Student: A glutamine on a helix sits amid several antibody side chains at this site. The target is the phosphotransferase system IIA component from Vibrio, possibly one domain of it, and the binder is an Fv.

The target sequence is: MVIQFKSGKIILTPHEVVVRLGDTNFATLQADADMITLMTNGANIMIANGSGSKWSIKLDDETQLQTIAQTLGCDVL

The starting design is: VH: QVQLVQSGAEVKKPGASVKVSCKASGYNFANSNLHWVRQAPGQGLEWMGYIFPSLANTKYNEKFRGKATMTSDTSASTAYMELSSLRSDDTAVYYCARGEHGKYDFAYWGQGTTVTVSS VL: DIVMTQSPSTLSASVGDRVTITCKASQDINKYLAWYQQKPGKAPKLLISDATSLQSGVPSRFSGSGSGTEFTLTISSLQPDDFATYFCQQYDGFPSTFGQGTKLEIK

Backbone model:
């Protein structure tokens, strides 16, 4: 599954997320699904907290967050 | 703590329908997948599908498409599964289940609802 | 659909024995395999996730190994409480599928 958002695109499988930033894919973020936490209630943030890397990305709206939650089966705070 | 509490046992005749409920607590019900799994007598486990309540989105095992209908009521933190056109081979225990952090390996199970279909 | 095949179907063993149950997948499922214990009249209990990760509160005599297509559940020293049916589950692809079960009987 691919989600287009203001900062680039999010590529989802049930087990992994890949974020490609910009229209030229100038940066790529990766995390396993079990490392993802989503924050709702106006924040709309995807947080990856892996053993080797930590990152966060702001999503455009809550629908994108809910789509990620459904696809990965990850926590929503 | 996460809890899944299901409705009681049902005895039905062939051709009837049944609606099983699963009341959830202790986690964000609206934004987590809730799964249904069945177990026929003396048999293994079969994954039936899931619902994502806030989007009302479902994913069905094709074996149960048209047989099972999954719905939810987010204000009641309750998921439902309706079985239509019941046959004797629909006799089973039906479980609702949830993974840790919403994962697909099921850490949390309801107690099961026995549905018996007999003529 | 990904077929999960367990062996043996029934296993008889004595308290203190080391027992091994095998689960084979019809295709590569990476690490996405879980093991469950089920006692009569009860819901399954998750023992191991991601092939090797022991769930909280599960005794350390339970361990999992394997990746790809072949996976093993081991009980290092069988206890009376361990007689049950054991299932594997793959969650790499949809539909998620379970093995047919292994009934562990205590002699």
């Amino acid at each position: 599954m691919v989600i287009q958002f203001k900062s680039g695109k999010i590529i989802l499988t049930p087990h992994e997320v890949v974020v490609r930033l910009g229209d030229t894919n100038f940066a790529t973020l990766q995390a396993d699904a079990d490392m993802i936490t989503l924050m709702t209630n106006g924040a709309n943030i995807m947080i990856a907290n892996g053993s080797g890397s930590k990152w966060s990305i702001k999503l455009d709206d809550e629908t994108q967050l809910q789509t990620i939650a459904q696809t990965l089966g990850c926590d929503v705070l | 703590q996460v809890q899944l509490v299901q409705s009681g046992a049902e005895v039905k005749k062939p051709g009837a329908s049944v609606k099983v409920s699963c009341k959830a607590s202790g986690y964000n019900f609206a934004n987590s997948n809730l799964h249904w799994v069945r177990q026929a007598p003396g048999q293994g486990l079969e994954w039936m599908g899931y619902i994502f309540p806030s989007l009302a989105n479902t994913k069905y095992n094709e074996k149960f498409r048209g047989k099972a209908t999954m719905t939810s009521d987010t204000s009641a933190s309750t998921a439902y599964m309706e079985l239509s056109s019941l046959r004797s081979d629909d006799t089973a225990v039906y479980y609702c289940a949830r993974g840790e952090h919403g994962k697909y390996d099921f850490a949390y199970w309801g107690q099961g609802t026995t549905v018996t279909v007999s003529s | 659909d990904i077929v999960m095949t367990q062996s043996p179907s029934t296993l008889s063993a004595s308290v203190g024995d080391r027992v091994t149950i095998t689960c084979k997948a019809s295709q590569d499922i990476n690490k996405y395999l879980a093991w469950y214990q089920q006692k009569p009249g009860k819901a399954p209990k998750l023992l191991i996730s991601d092939a090797t990760s022991l769930q909280s509160g599960v005794p350390s005599r339970f361990s999992g190994s394997g990746s790809g297509t072949e996976f093993t559940l081991t009980i290092s020293s069988l206890q009376p409480d361990d007689f049950a049916t054991y299932f594997c589950q793959q969650y790499d692809g949809f539909p998620s599928t379970f093995g047919q079960g292994t009934k562990l009987e205590i002699k």

How do they meet?

Tutor: All structures and binding effects here are computational predictions, with no experimental measurements behind them. Numbering is sequential along each chain, and binder residues carry VH or VL.

That glutamine, target Q70, contacts VH N33, VH Y50, VH F52, VH N57 and VH Y104. CDR-H3 also reaches a target loop at G73 and D75, while VL meets target H15. Each variant is compared with the template, the best design so far.

Student: What does VH H101N do in CDR-H3?

Tutor: It is predicted to be deleterious. The histidine hydrogen-bonds to target D75 and rests against it. The shorter asparagine may reach less well, but the variant has no reliable placement to confirm that.

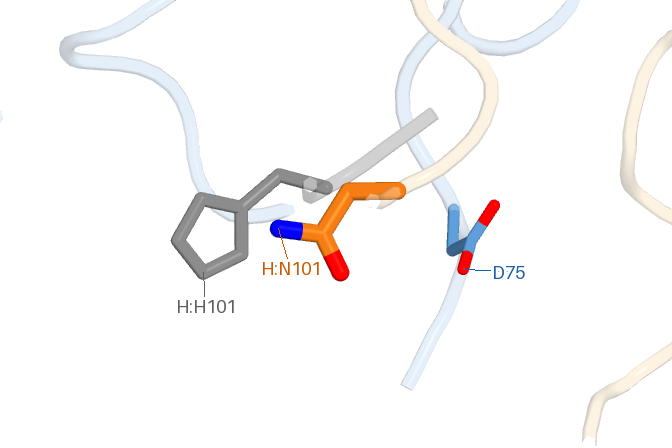
VH H101N beside target D75, with the old side chain gray, the new one orange and the target blue. These views use one predicted model apiece and draw its polar contacts as dashes; the text counts only contacts that most of the models share.

Student: What about VH Y104R/VL D92E?

Tutor: The modelled interface improves, and this becomes the template. The CDR-H3 tyrosine hydrogen-bonds to the target backbone at Q70 and T71 and touches L72; arginine instead hydrogen-bonds to target H15. In CDR-L3, the aspartate only grazes H15, whereas the glutamate bonds to it through its backbone. Engaging H15 may help, though neither substitution can be credited alone.

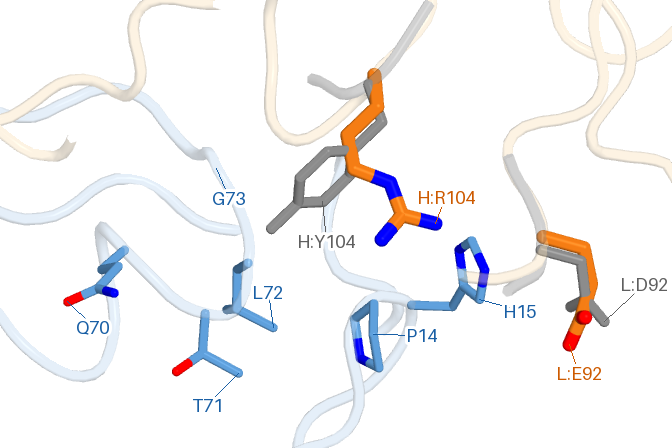
VH Y104R/VL D92E with target H15, Q70, T71 and L72.

Student: And VL Y32Q, in CDR-L1?

Tutor: That is expected to be a much weaker binder. The tyrosine lies against target H15, and with glutamine no dependable binding arrangement emerges. A flexible amide is probably a poor replacement for a broad ring against histidine.

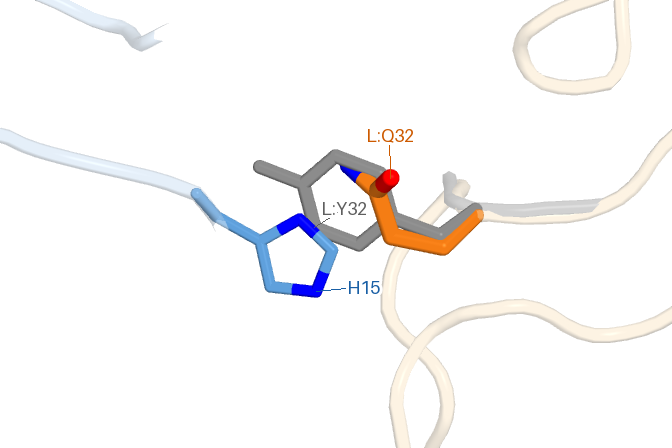
VL Y32Q near target H15, with the variant laid onto the template's pose.

Student: How does VH N33L/VL D50Y fare?

Tutor: The pair is computed to be unfavorable. In CDR-H1, leucine touches target Q70 and G73 but gives up asparagine's hydrogen bond to the Q70 backbone. In CDR-L2, tyrosine removes a negative charge near target D34 without making a lasting contact. VH N31 also loses its bond to target Q66. The lost bonds may outweigh any relief from repulsion.

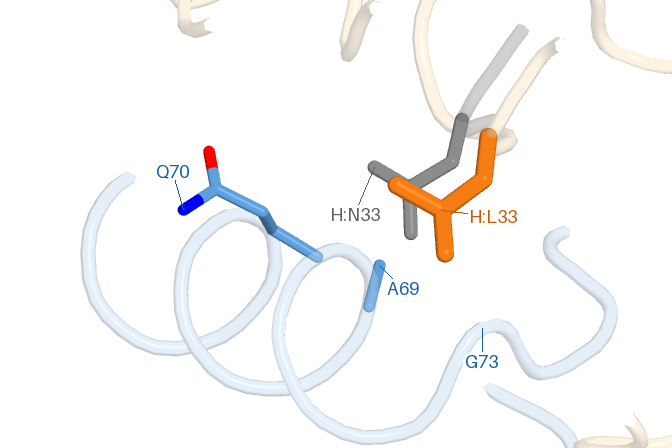
VH N33L with target A69, Q70 and G73.

Student: What happens with VH S54Y/VH G102F?

Tutor: The modelled interface deteriorates sharply, leaving the binder's position uncertain. The CDR-H2 serine only brushes target Q66, while the CDR-H3 glycine bonds backbone to backbone with target G73. Such a close approach may leave no room for phenylalanine, although the tyrosine could also be responsible.

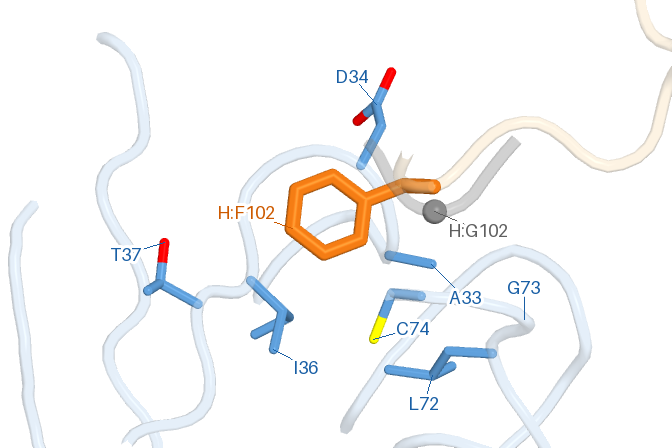
VH G102F with target A33, D34, L72, G73 and C74.

Student: And VH F52Y, in CDR-H2?

Tutor: It is predicted to be strongly deleterious. Phenylalanine sits against Q66, A69 and Q70 on the target helix, and the tyrosine variant cannot be placed with confidence. The added hydroxyl may crowd that surface or be buried without a partner.

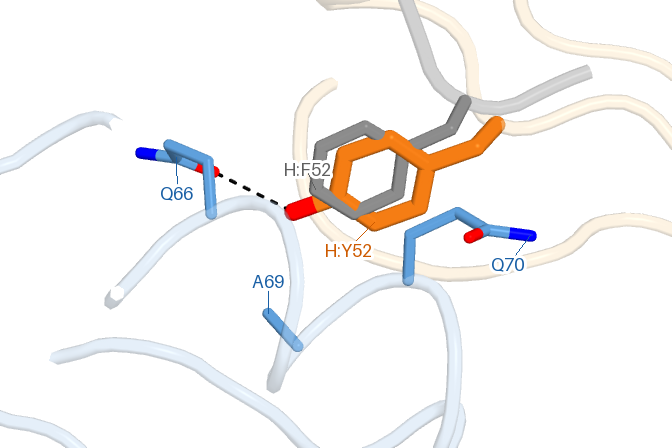
VH F52Y with target Q66, A69 and Q70.

Student: What does VH H101N do on the current template?

Tutor: Here it is predicted to be neutral, and histidine stays. The hydrogen bond to target D75 gives way to glancing contacts with target A33, D34 and D75. That bond seems dispensable in this background, though the contacts do not explain the difference from before.

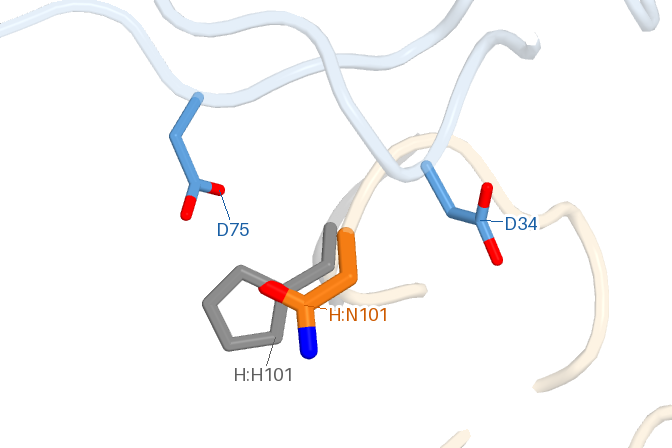
VH H101N with target D34 and D75.

Student: What about its neighbor, VH E100A?

Tutor: This substitution is computed to be favorable and joins the template. Glutamate has no stable target contact, and alanine just skims target G73 and D75. With so little new contact, a plausible reason is the removal of a negative charge near the acidic D75.

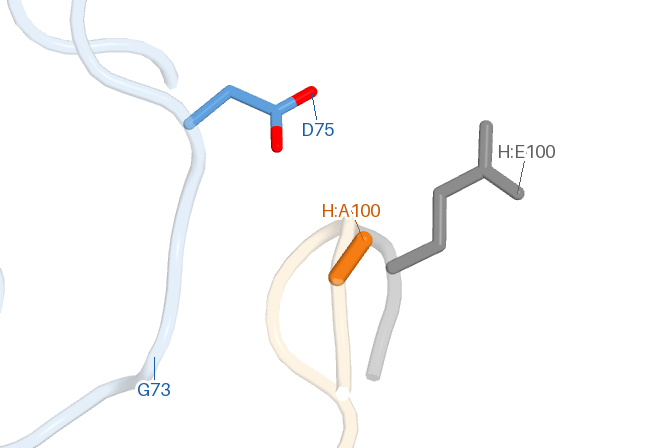
VH E100A with target G73 and D75.

Student: With that alanine in place, how does VH F52Y fare?

Tutor: Again it is expected to be a far weaker binder. Phenylalanine still covers target Q66, A69 and Q70 in the template, and tyrosine again yields no trustworthy arrangement. The CDR-H3 change apparently does nothing to accommodate the hydroxyl.

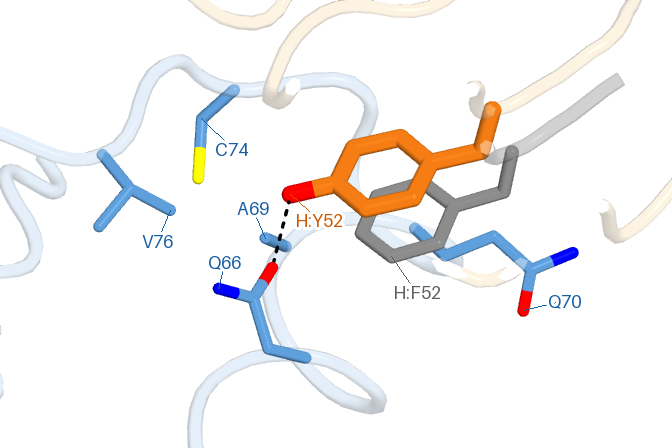
VH F52Y with target Q66, A69, Q70, C74 and V76.

Student: And VH F52T/VH L55G?

Tutor: The pair is computed to be highly unfavorable. In the template, the leucine leans on target Q66 alongside the phenylalanine. Threonine is small and polar and glycine has no side chain, so CDR-H2 probably loses much of its nonpolar surface against the helix. The variant's own contacts are unresolved.

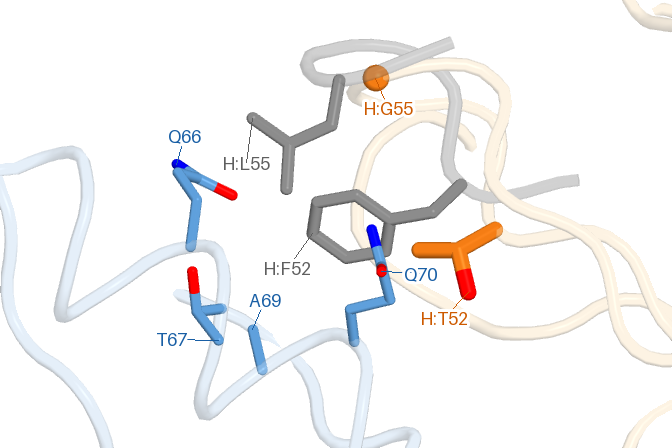
VH F52T/VH L55G with target Q66, T67, A69 and Q70.

Student: What does VH N33S do?

Tutor: The modelled interface deteriorates greatly. Asparagine both presses against target Q70 and hydrogen-bonds to its backbone, while the serine variant finds no convincing fit. Serine can form hydrogen bonds too, but it may be too short to make this one.

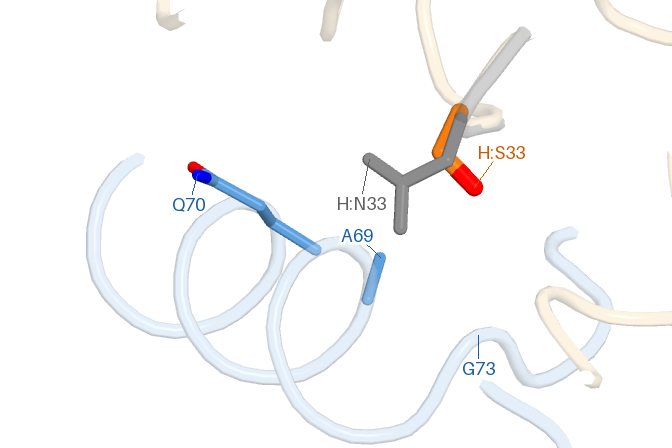
VH N33S near target A69, Q70 and G73, with the variant laid onto the template's pose.

Student: How does VH H101N behave next to VH A100?

Tutor: It is predicted to be neutral, so the template is unchanged. Histidine now bonds to target D75 through both backbone and side chain. Asparagine retains the backbone bond, which suggests that the side-chain bond adds little here.

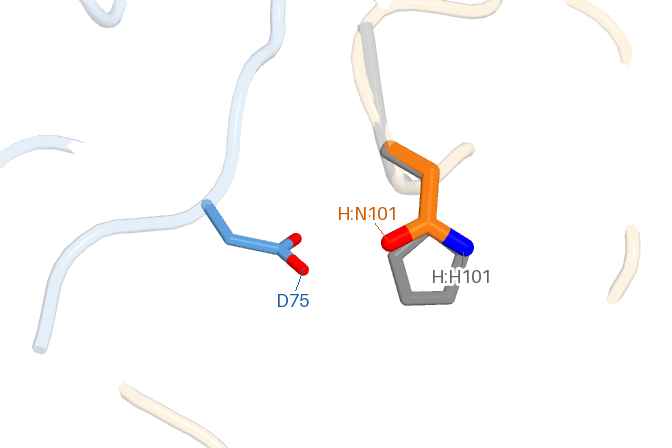
VH H101N with target D75.

Student: What about VH F52L/VH L55H?

Tutor: Together they are predicted to be severely deleterious. The template's phenylalanine and leucine cover the target helix at Q66, A69 and Q70, and their replacements leave the binding geometry in doubt. Leucine is nonpolar but may not match the flat ring's fit, while histidine brings polarity to VH position 55. Either could account for the loss.

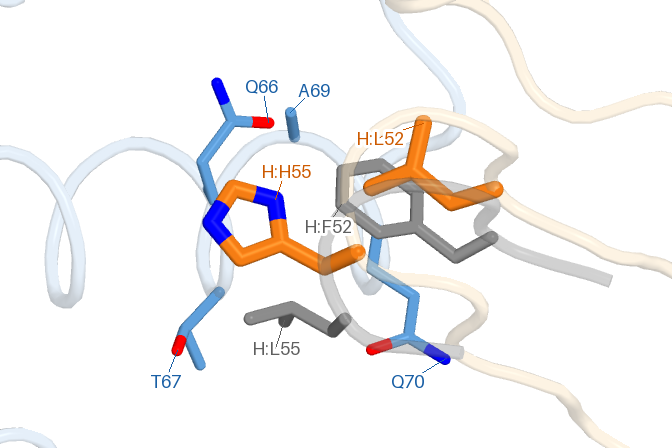
VH F52L/VH L55H with target Q66, T67, A69 and Q70.

Student: How does VH N33L/VH S54L fare?

Tutor: The modelled interface deteriorates markedly, and no credible placement remains. In this template, the asparagine hydrogen-bonds to the backbone of target Q70, and the serine to target Q66. Leucine side chains can make neither bond, which probably contributes, though the two effects cannot be told apart.

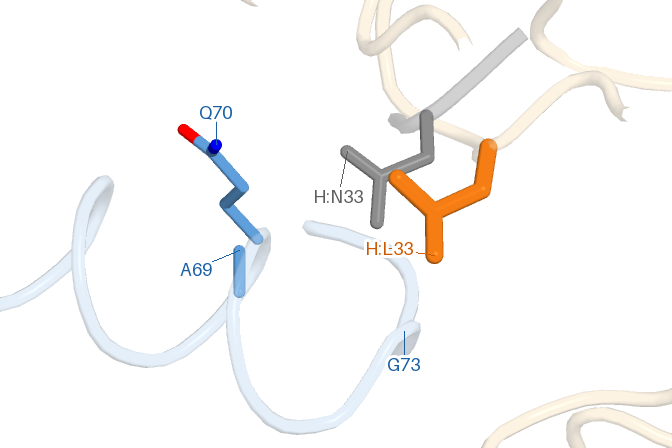
VH N33L with target A69, Q70 and G73.

Student: And VH N31I/VH H101S?

Tutor: This variant is expected to be a weaker binder. In CDR-H1, isoleucine keeps asparagine's contact with target V76 and adds one with Q66. Serine hydrogen-bonds to target D75, but the backbone bond is gone. That loss may matter, though its effect cannot be separated from the isoleucine's.

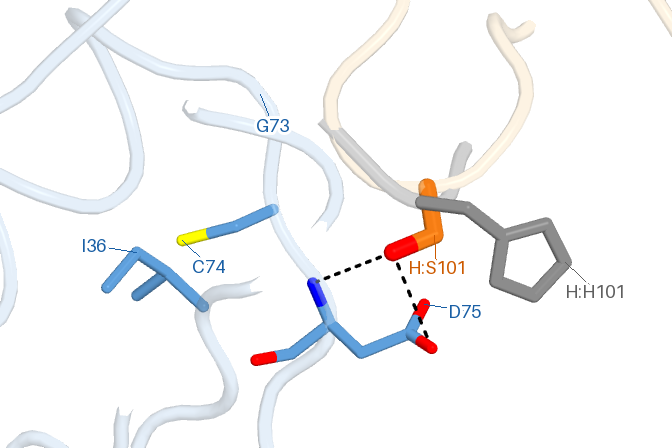
VH H101S with target I36, G73, C74 and D75.

Student: What does VH D105S do in CDR-H3?

Tutor: It is predicted to be beneficial and enters the template. Neither aspartate nor serine holds a contact with the target, but VH H101 now settles against target D75. The effect seems indirect, perhaps through a change in loop shape or less negative charge facing an acidic patch.

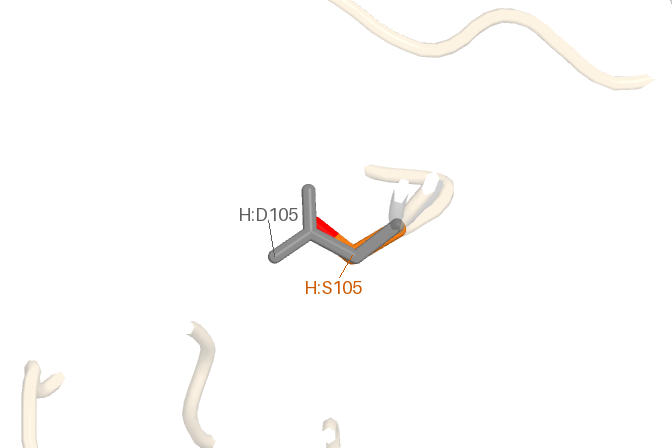
VH D105S, with no target residue close enough to be drawn.

Student: Which design is best overall?

Tutor: The one carrying VH E100A/VH Y104R/VH D105S/VL D92E. It is expected to be a far stronger binder than the starting design, with moderate confidence in its modelled interface.

Its sequence is: VH: QVQLVQSGAEVKKPGASVKVSCKASGYNFANSNLHWVRQAPGQGLEWMGYIFPSLANTKYNEKFRGKATMTSDTSASTAYMELSSLRSDDTAVYYCARGAHGKRSFAYWGQGTTVTVSS VL: DIVMTQSPSTLSASVGDRVTITCKASQDINKYLAWYQQKPGKAPKLLISDATSLQSGVPSRFSGSGSGTEFTLTISSLQPDDFATYFCQQYEGFPSTFGQGTKLEIK

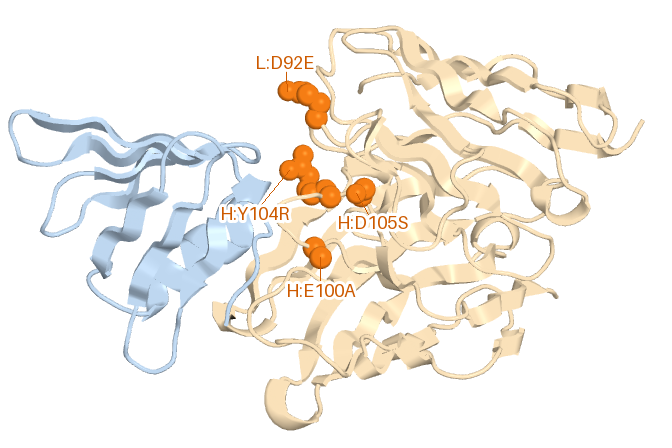
The whole final complex, with the target pale blue, the binder pale orange and the side chains that differ from the start as orange spheres.

Student: So what does this target want from a binder?

Tutor: Against the target helix, the predictions favor phenylalanine at VH 52 beside nonpolar VH L55, with the amides of VH N33 and VH N57 hydrogen-bonding to target Q70. Along the target loop, they favor backbone bonds from VH H101 to D75 and from VH G102 to G73. At target H15, they favor the ring of VL Y32 and a backbone bond from VL E92; the bond from VH R104 does not persist in the final model.

They also favor small, uncharged residues over acidic ones at VH 100 and VH 105. They weigh against adding a hydroxyl to VH F52, removing its ring or that of VL Y32, and shortening VH N33. On the evidence of paired substitutions only, they also disfavor leucine at VH 33 and bulky side chains at VH 54 and VH 102.